The binder covers a largely helical surface of a bacterial HNH endonuclease 5 domain-containing protein. This surface is rich in lysine and histidine, with small hydrophobic patches among the polar side chains. Every structure here is a prediction, and every shift in binding is a computer model's estimate rather than a measurement.

Target sequence: MVKCPRCGLEVSELQSVDSDLVTKLQQLGDTGALPAQVCLGCLSDLRKTASRASGGVLLAHERAKEQHRLHLWKSRVQLIKRARLMMSEKNYSEAAVAYEKYLKILEIVFGTKKGEVLTPGMFKDHARTSELTVVASVYWDLLRIYDSNEKYADRQLVSAKQLAVFVRFTPIFPDIIRKAEVYVRQAKNPGIIKVFLKGSAEQRPRCFIATSAFESPVALEVQLLRHFRDHSLRRSTVGRGVIHLYERLSPGIARFLDKNASLKPFVRVVLRFVVKRIS

Starting binder: MSELEERIFELIFKFYDSKDYEEAYEILKLMKRLMTPEQFRRFVRENADIIRAYFYEYFPEEFEKFLEE

A model of the two together, with the target as the first chain:
Amino acid sequence: MVKCPRCGLEVSELQSVDSDLVTKLQQLGDTGALPAQVCLGCLSDLRKTASRASGGVLLAHERAKEQHRLHLWKSRVQLIKRARLMMSEKNYSEAAVAYEKYLKILEIVFGTKKGEVLTPGMFKDHARTSELTVVASVYWDLLRIYDSNEKYADRQLVSAKQLAVFVRFTPIFPDIIRKAEVYVRQAKNPGIIKVFLKGSAEQRPRCFIATSAFESPVALEVQLLRHFRDHSLRRSTVGRGVIHLYERLSPGIARFLDKNASLKPFVRVVLRFVVKRIS
Amino acid sequence: MSELEERIFELIFKFYDSKDYEEAYEILKLMKRLMTPEQFRRFVRENADIIRAYFYEYFPEEFEKFLEE
Repeated sequence: MVKCPRCGLEVSELQSVDSDLVTKLQQLGDTGALPAQVCLGCLSDLRKTASRASGGVLLAHERAKEQHRLHLWKSRVQLIKRARLMMSEKNYSEAAVAYEKYLKILEIVFGTKKGEVLTPGMFKDHARTSELTVVASVYWDLLRIYDSNEKYADRQLVSAKQLAVFVRFTPIFPDIIRKAEVYVRQAKNPGIIKVFLKGSAEQRPRCFIATSAFESPVALEVQLLRHFRDHSLRRSTVGRGVIHLYERLSPGIARFLDKNASLKPFVRVVLRFVVKRIS
Repeated sequence: MSELEERIFELIFKFYDSKDYEEAYEILKLMKRLMTPEQFRRFVRENADIIRAYFYEYFPEEFEKFLEE
């Protein structure tokens, strides 16, 4: 018969307190002299304490994190408004700080891991997809702000590369390309502006009409149409001809559709019908 | 304008570049040394939401003590 060091009850044998249980109790701030062995009843009580407190603490912590992410997401609206005001007042240093804060908020909200950068795929629901244009416009402004001094060349390069990735999924793509082609002639770092222009040309989407109609290059319908083009239509001579004609005409039709947004619901219906036929 | 102001802006950008709390904490220590106490408290107040996001998963009591000093 041995005496339990925690409760003092005489029992036939003691049970070991495993390392996982010790770790859980320490995370709850219970760092007192926990015996290495206790009776079966004390072991059960310690496991119940760790389970109840760990579950409750973890749940409350996760709720606070999610509420905080929602707060950050909502705060971005006023931050962008202030940054645009700073731009209009030619307060470019403060505008750059506000824009970088905005981008950091997005990284936190989307849970971007160490070594990752923001990607368009992170904006996958419809409420977040409209944000792609805001993100592209932020990188466009930063690209020009960081042109002011060569010490910002590394930040300018990041902005140029990120702009190329994001802008192709936005309706402002043709306008930004045109502005960049003019700007490169005035830029202090024209090589970095050319990095953007080259990167955007290599990644330019070929589904302009669907992208315009669904207002998202990552919409499921756009991806299914792209997949059908690449894996079914390209296999036939007639299909390759259709692709060639589509690619020549679609930018003009997309620009017209963007100017006449009332037609977009009709085009969406037609394209959804096509998607249903090809899937 | 001044070299000190430019260094402070560079640290602010590096703070937003930080990928984890350890990196962010090292940047905040540098900022605390370069800024006046009033400047640092203003920065902390204006960025409290981002700072909290770094430290919800870590020991916030130690971090809050650092911010008060």

The binder's first helix lies across target residues Ser93, Val97 and Glu100, reaching Lys151 and Arg155, and the loop after it meets the target's Lys114. Its third helix and the following loop cover target residues from His61 to Leu72 and from Lys101 to Ile108. Each variant is built on the incumbent, the best design so far, and compared with it.

## Variant 1: Lys19Thr

The binder's Lys19 sits in the loop after the first helix, resting against the target's Lys114. Changing it to threonine is predicted to leave binding about the same, so the incumbent stays. Thr19 still touches Lys114, which suggests that this contact needs neither a long side chain nor a positive charge.

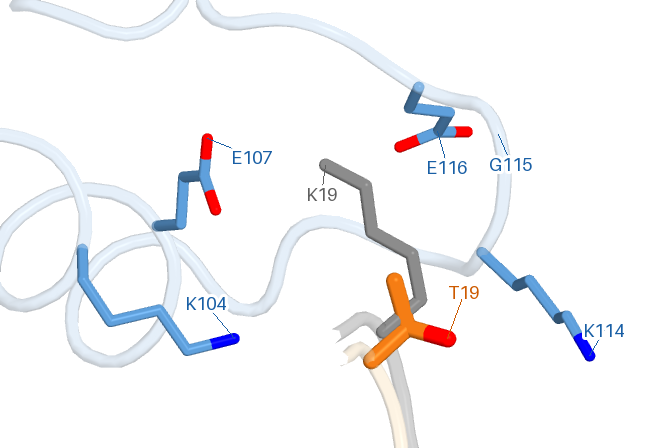
Lys19Thr near target residues Lys114, Gly115 and Glu116, with the old side chain gray, the new one orange and the target's residues blue. Here and below, any dashes link polar atoms that lie close in one sampled model; some don't hold up in repeat predictions, and the text doesn't count them.

## Variant 2: Ile50Tyr

Ile50, on the binder's third helix, nestles among the target's Lys101, Lys104, Ile105 and Ile108. Tyrosine here brings a large predicted loss and is discarded.

Tyr50 keeps Lys104 and Ile108 but gives up Lys101 and Ile105. Nearby, binder Asp49 loses its backbone hydrogen bond to target His68, and binder Ala53 leaves Ile108. The broad ring probably fits poorly in a space suited to isoleucine and disturbs its neighbors.

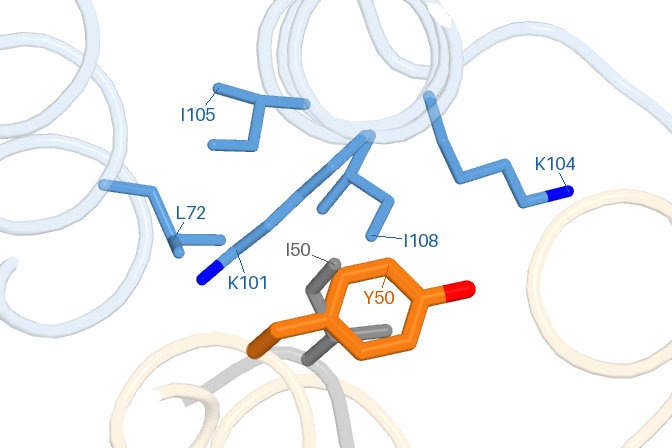
Ile50Tyr with target residues Lys101, Lys104, Ile105 and Ile108.

## Variant 3: Phe9His, Phe13His and Tyr56Phe

On the binder's first helix, Phe9 covers target Ser93 and Val97, while Phe13 meets Ala96, Val97, Glu100 and Arg155. Binder Tyr56, in the loop after the third helix, touches His61, Lys65 and His68. With histidine at 9 and 13 and phenylalanine at 56, the variant scores far below the incumbent.

His9 hydrogen-bonds to Ser93 but leaves Val97, as does binder Ile12, and His13 loses Glu100. Phe56 gains Ala64 but loses His68 and a backbone hydrogen bond to His61. Thinner hydrophobic cover over Val97 is a plausible cause, although no single change can be blamed.

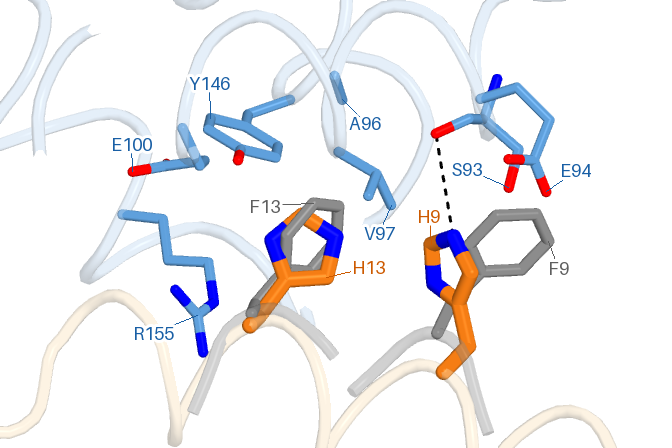
Phe9His and Phe13His with target residues Ser93, Ala96, Val97, Glu100 and Arg155.

## Variant 4: Tyr16Asn, Asp17Gln and Lys19Glu

The binder's Tyr16 lies against target Glu100, Lys101 and Lys104. Its neighbor Asp17 forms a salt bridge with Arg155, close to the like charge of Glu100, and Lys19 touches Lys114. Replacing them with asparagine, glutamine and glutamate is computed to be strongly unfavorable.

The model cannot place this binder reliably, so there are no new contacts to read. Removing a broad aromatic surface and a salt bridge together may be more than the interface tolerates.

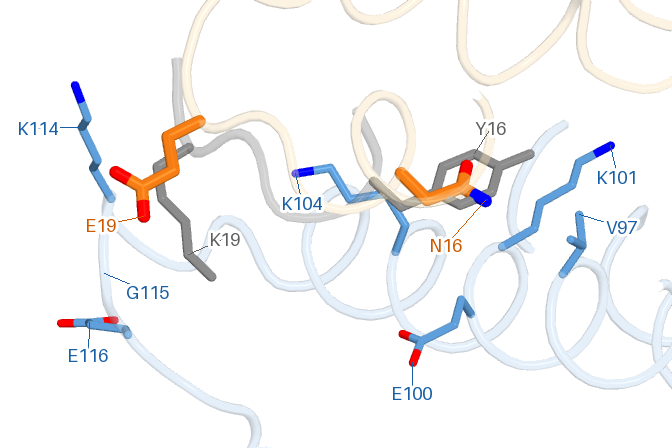
Tyr16Asn and Lys19Glu with target residues Glu100, Lys101, Lys104 and Lys114.

## Variant 5: Phe9Asn, Phe13Tyr and Glu57Asp

This variant alters both binder phenylalanines over target Val97 and shortens Glu57, a loop residue that forms a salt bridge with target Lys65. It is predicted to bind more weakly and is set aside.

Asp57 preserves the bridge. Asn9 hydrogen-bonds to Arg155, and Tyr13 keeps Glu100 and Arg155, but binder residues 9, 12 and 13 all leave Val97. Binder Asp17 also loses its bridge to Arg155. The trouble therefore seems to lie along the first helix, though the changes are not tested separately.

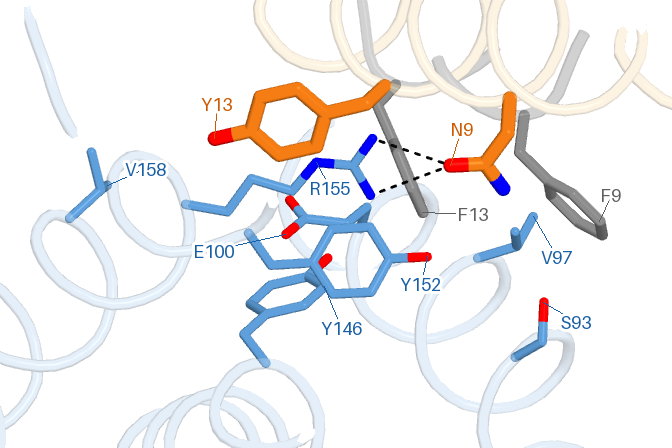
Phe9Asn and Phe13Tyr with target residues Ser93, Val97, Glu100 and Arg155.

## Variant 6: Glu57Leu

The binder's Glu57 both rests against target Lys65 and pairs with its charge. Leucine in its place is predicted to diminish binding, and the glutamate stays.

Leu57 still touches Lys65, but the salt bridge is gone and no other contact shifts. This single change points to the charge pair as the useful part of the interaction.

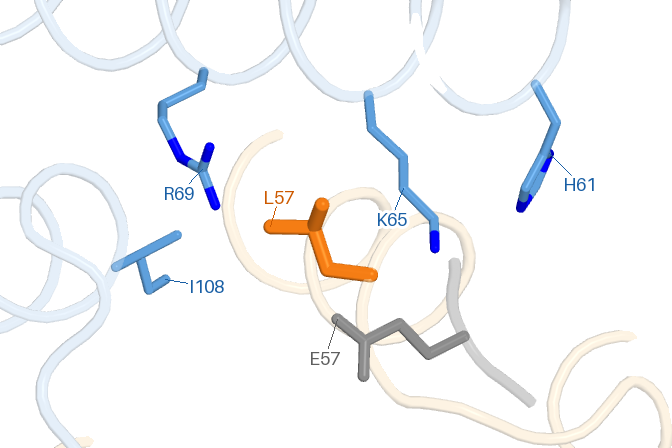
Glu57Leu with target residues His61 and Lys65.

## Variant 7: Ile50Met

Methionine, flexible and unbranched, replaces the binder's Ile50 among target Lys101, Lys104, Ile105 and Ile108. The variant scores far below the incumbent.

Met50 reaches Leu72 but loses Ile105. As with tyrosine, the binder's Asp49 loses its backbone bond to His68 and its Ala53 leaves Ile108. Binder Tyr54 also stops hydrogen-bonding to Lys104. Hydrophobicity alone appears insufficient here, and isoleucine's compact, branched shape probably helps seat the helix.

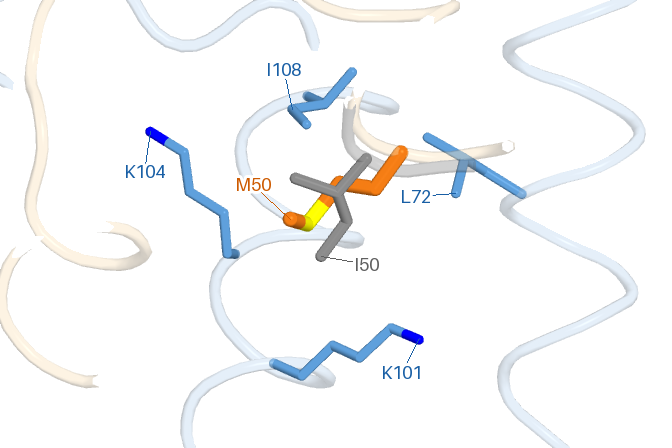
Ile50Met with target residues Leu72, Lys101, Lys104 and Ile108, the old binder laid onto the new pose.

## Variant 8: Ile12Val

Ile12, on the binder's first helix, touches target Val97. Trimming it to valine is computed to be roughly neutral, and the incumbent is retained. Val12 maintains the contact, so isoleucine's extra carbon seems to add little.

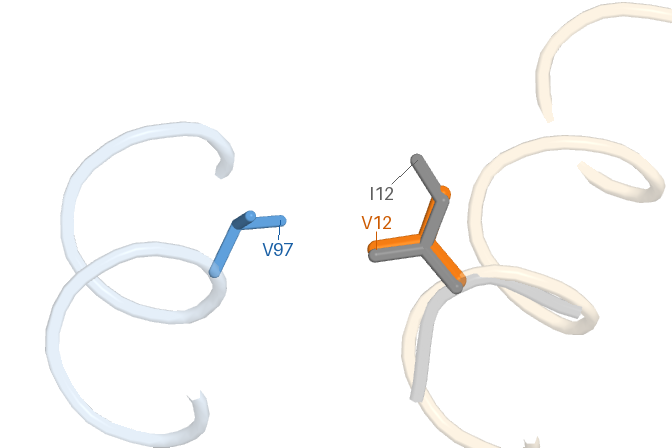
Ile12Val beside target residue Val97.

## Variant 9: Phe9Trp, Phe13Asp and Tyr16Glu

Binder residues Phe9, Phe13 and Tyr16 form an aromatic stripe running along the target from Ser93 to Lys104. Enlarging the first and making the other two acidic gives a large predicted loss.

No dependable binding arrangement emerges. Although the target carries many lysines, both new acids replace residues that touched its Glu100. Charge repulsion and lost ring packing are reasonable suspects, while the tryptophan's own effect is unknown.

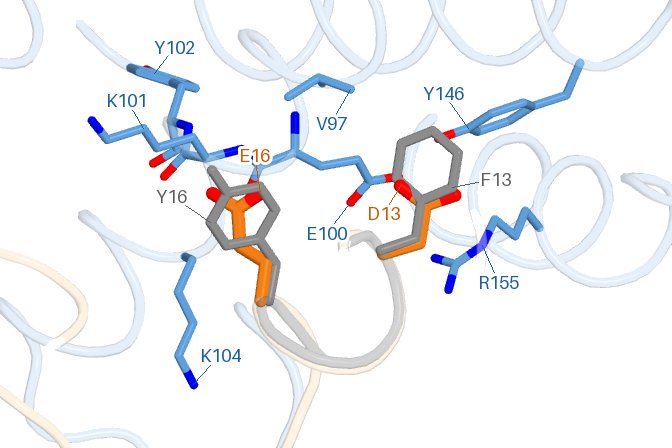
Phe13Asp and Tyr16Glu, laid onto the earlier design's pose, with target residues Val97, Glu100, Lys101 and Lys104.

## Variant 10: Ile12Leu, Asp17Tyr and Ala53Gln

In the incumbent, Ile12 touches target Val97, Asp17 pairs with Arg155, and Ala53 on the third helix meets Ile108. The combination of leucine, tyrosine and glutamine is computed to be unfavorable.

Leu12 only grazes Val97, Gln53 stays against Ile108, and Tyr17 trades the Arg155 bridge for contact with Glu100. Binder Glu10 picks up Arg155 instead. Looser packing and the loss of Asp17 may both contribute, but the contacts do not settle the cause.

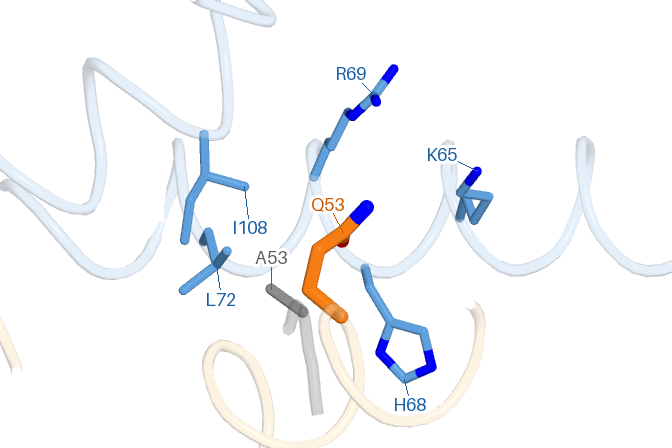
Ala53Gln with target residues His68, Leu72 and Ile108.

## Variant 11: Phe9His, Phe13Glu and Asn47Tyr

The binder's phenylalanines over target Val97 become histidine and glutamate, while Asn47, which only brushes Lys101 from the third helix, becomes tyrosine. This variant is predicted to bind far more weakly.

Its position on the target is too uncertain to assign contacts. Like variant 9, it puts an acid where Phe13 met hydrophobic Ala96 and Val97 and acidic Glu100, a likely mismatch, though the other changes may share the blame.

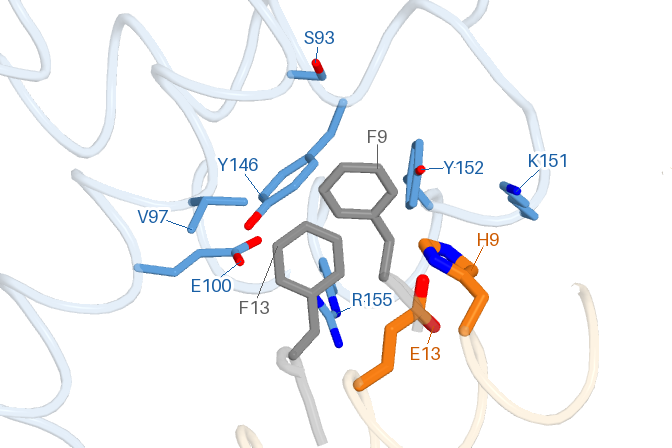
Phe9His and Phe13Glu with target residues Ser93, Val97, Glu100 and Arg155.

## Variant 12: Phe9Leu, Lys19Tyr and Asp49Ser

Binder Phe9 covers target Ser93 and Val97, and Lys19 touches Lys114. Asp49, on the third helix, has a backbone hydrogen bond to His68, contact with Leu72 and a salt bridge to Lys101. Together, leucine, tyrosine and serine are predicted to boost binding, and this variant becomes the incumbent.

Leu9 makes only light contact with Ser93, Val97 and Tyr152, so a ring is evidently dispensable here. Tyr19 spreads across Lys113 and Lys114, whose hydrocarbon stems suit an aromatic partner. Ser49 keeps His68 and Leu72 and exchanges the salt bridge for a hydrogen bond to His71. Elsewhere, binder Glu23 replaces Asp20 as Lys114's charge partner, and Phe13 reaches Tyr146. Which change drives the improvement remains open.

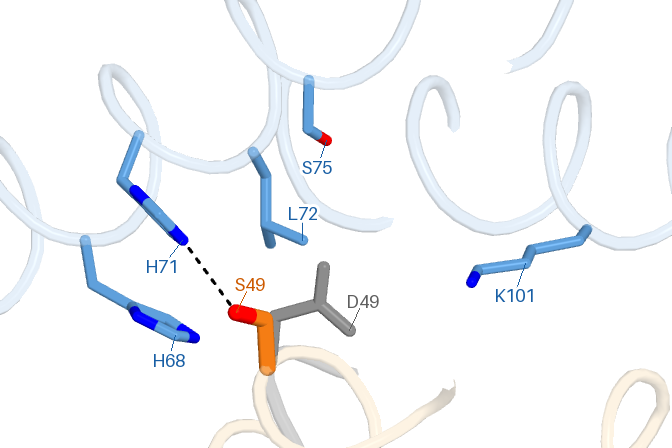
Asp49Ser with target residues His68, His71, Leu72 and Lys101.

## Variant 13: Glu57Ile

In the new incumbent, Glu57 touches and hydrogen-bonds to target His61 while bridging to Lys65. With isoleucine there, the variant scores below the incumbent and is dropped.

Ile57 holds no consistent contact with the target, and the distant bridge from binder Glu23 to Lys114 also disappears. Taken with the leucine result, this suggests that a hydrophobic side chain cannot stand in for the acid.

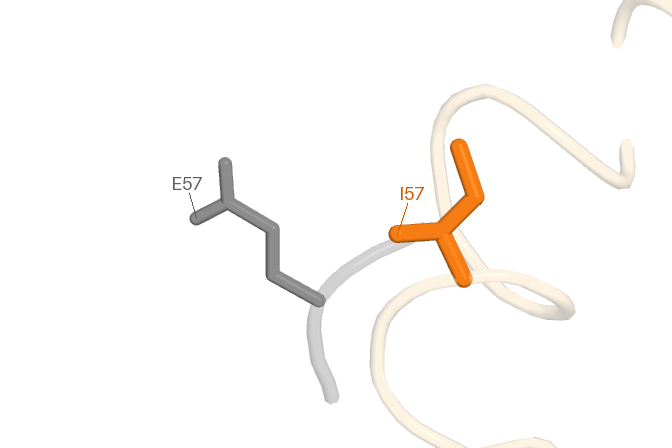
Glu57Ile, with the old binder laid onto the new pose and no target residue close enough to be drawn.

## Variant 14: Glu6Trp

Glu6, early in the binder's first helix, forms a salt bridge with target Lys151. Substituting tryptophan yields a predicted gain, and the variant takes over as incumbent.

Trp6 lies against Asn149, Lys151 and Tyr152, and binder Leu9 settles onto Tyr152. Meanwhile binder Glu3 takes up the bridge to Lys151. The large ring probably helps by adding buried surface while a neighbor preserves the charge pair.

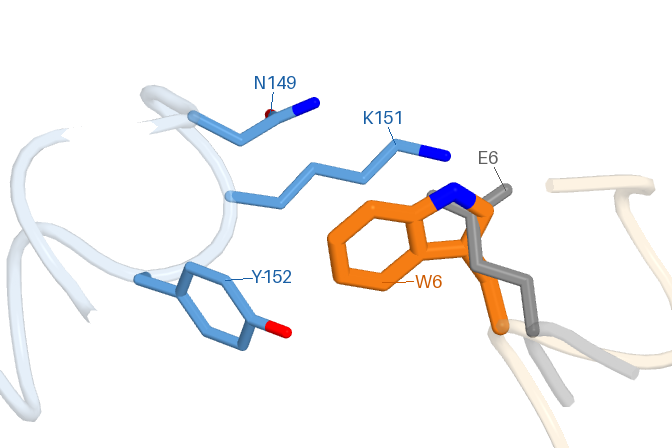
Glu6Trp with target residues Asn149, Lys151 and Tyr152.

## Variant 15: Asp17Asn

The binder's Asp17 forms a salt bridge with target Arg155. Asparagine, similar in shape but uncharged, is predicted to diminish binding, so the incumbent stands.

Asn17 still hydrogen-bonds to Arg155, and binder Tyr16 gains contact with Val97. A neutral hydrogen bond appears to be worth less here than the charge pair.

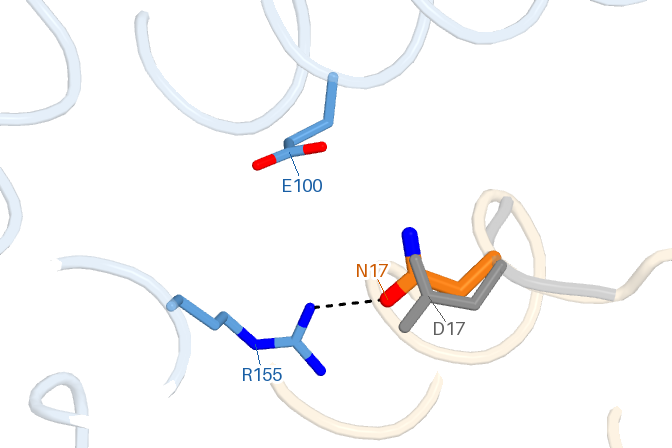
Asp17Asn with target residues Glu100 and Arg155.

## What the target wants

The best design is variant 14, which carries Glu6Trp, Phe9Leu, Lys19Tyr and Asp49Ser. It is predicted to bind far more tightly than the starting binder, with a confidently modelled interface.

Final binder: MSELEWRILELIFKFYDSYDYEEAYEILKLMKRLMTPEQFRRFVRENASIIRAYFYEYFPEEFEKFLEE

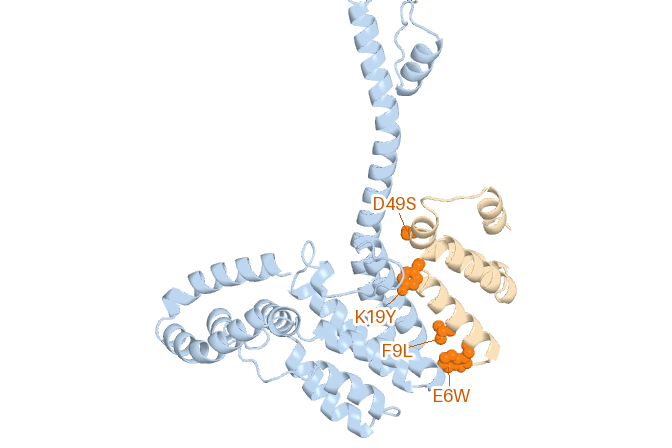
The whole final complex, with the target pale blue, the binder pale orange and the side chains that differ from the start as orange spheres.

The predictions favor a hydrophobic face on the binder's first helix, with tryptophan at 6 against target Asn149, Lys151 and Tyr152, and isoleucine or valine at 12 against Val97. They also favor keeping Phe13 and Tyr16 around the target's Glu100, although that evidence comes from combined changes. Leu9, Tyr19 and Ser49 are supported only as a set.

On the third helix, the predictions clearly prefer isoleucine at 50, among target Lys101, Lys104 and Ile108. They favor acids at binder position 17, facing Arg155, and at 57, facing Lys65. They argue against tyrosine or methionine at 50, against neutralizing either of those acids, and against combinations that replace the aromatic core of the first helix with small polar or acidic side chains.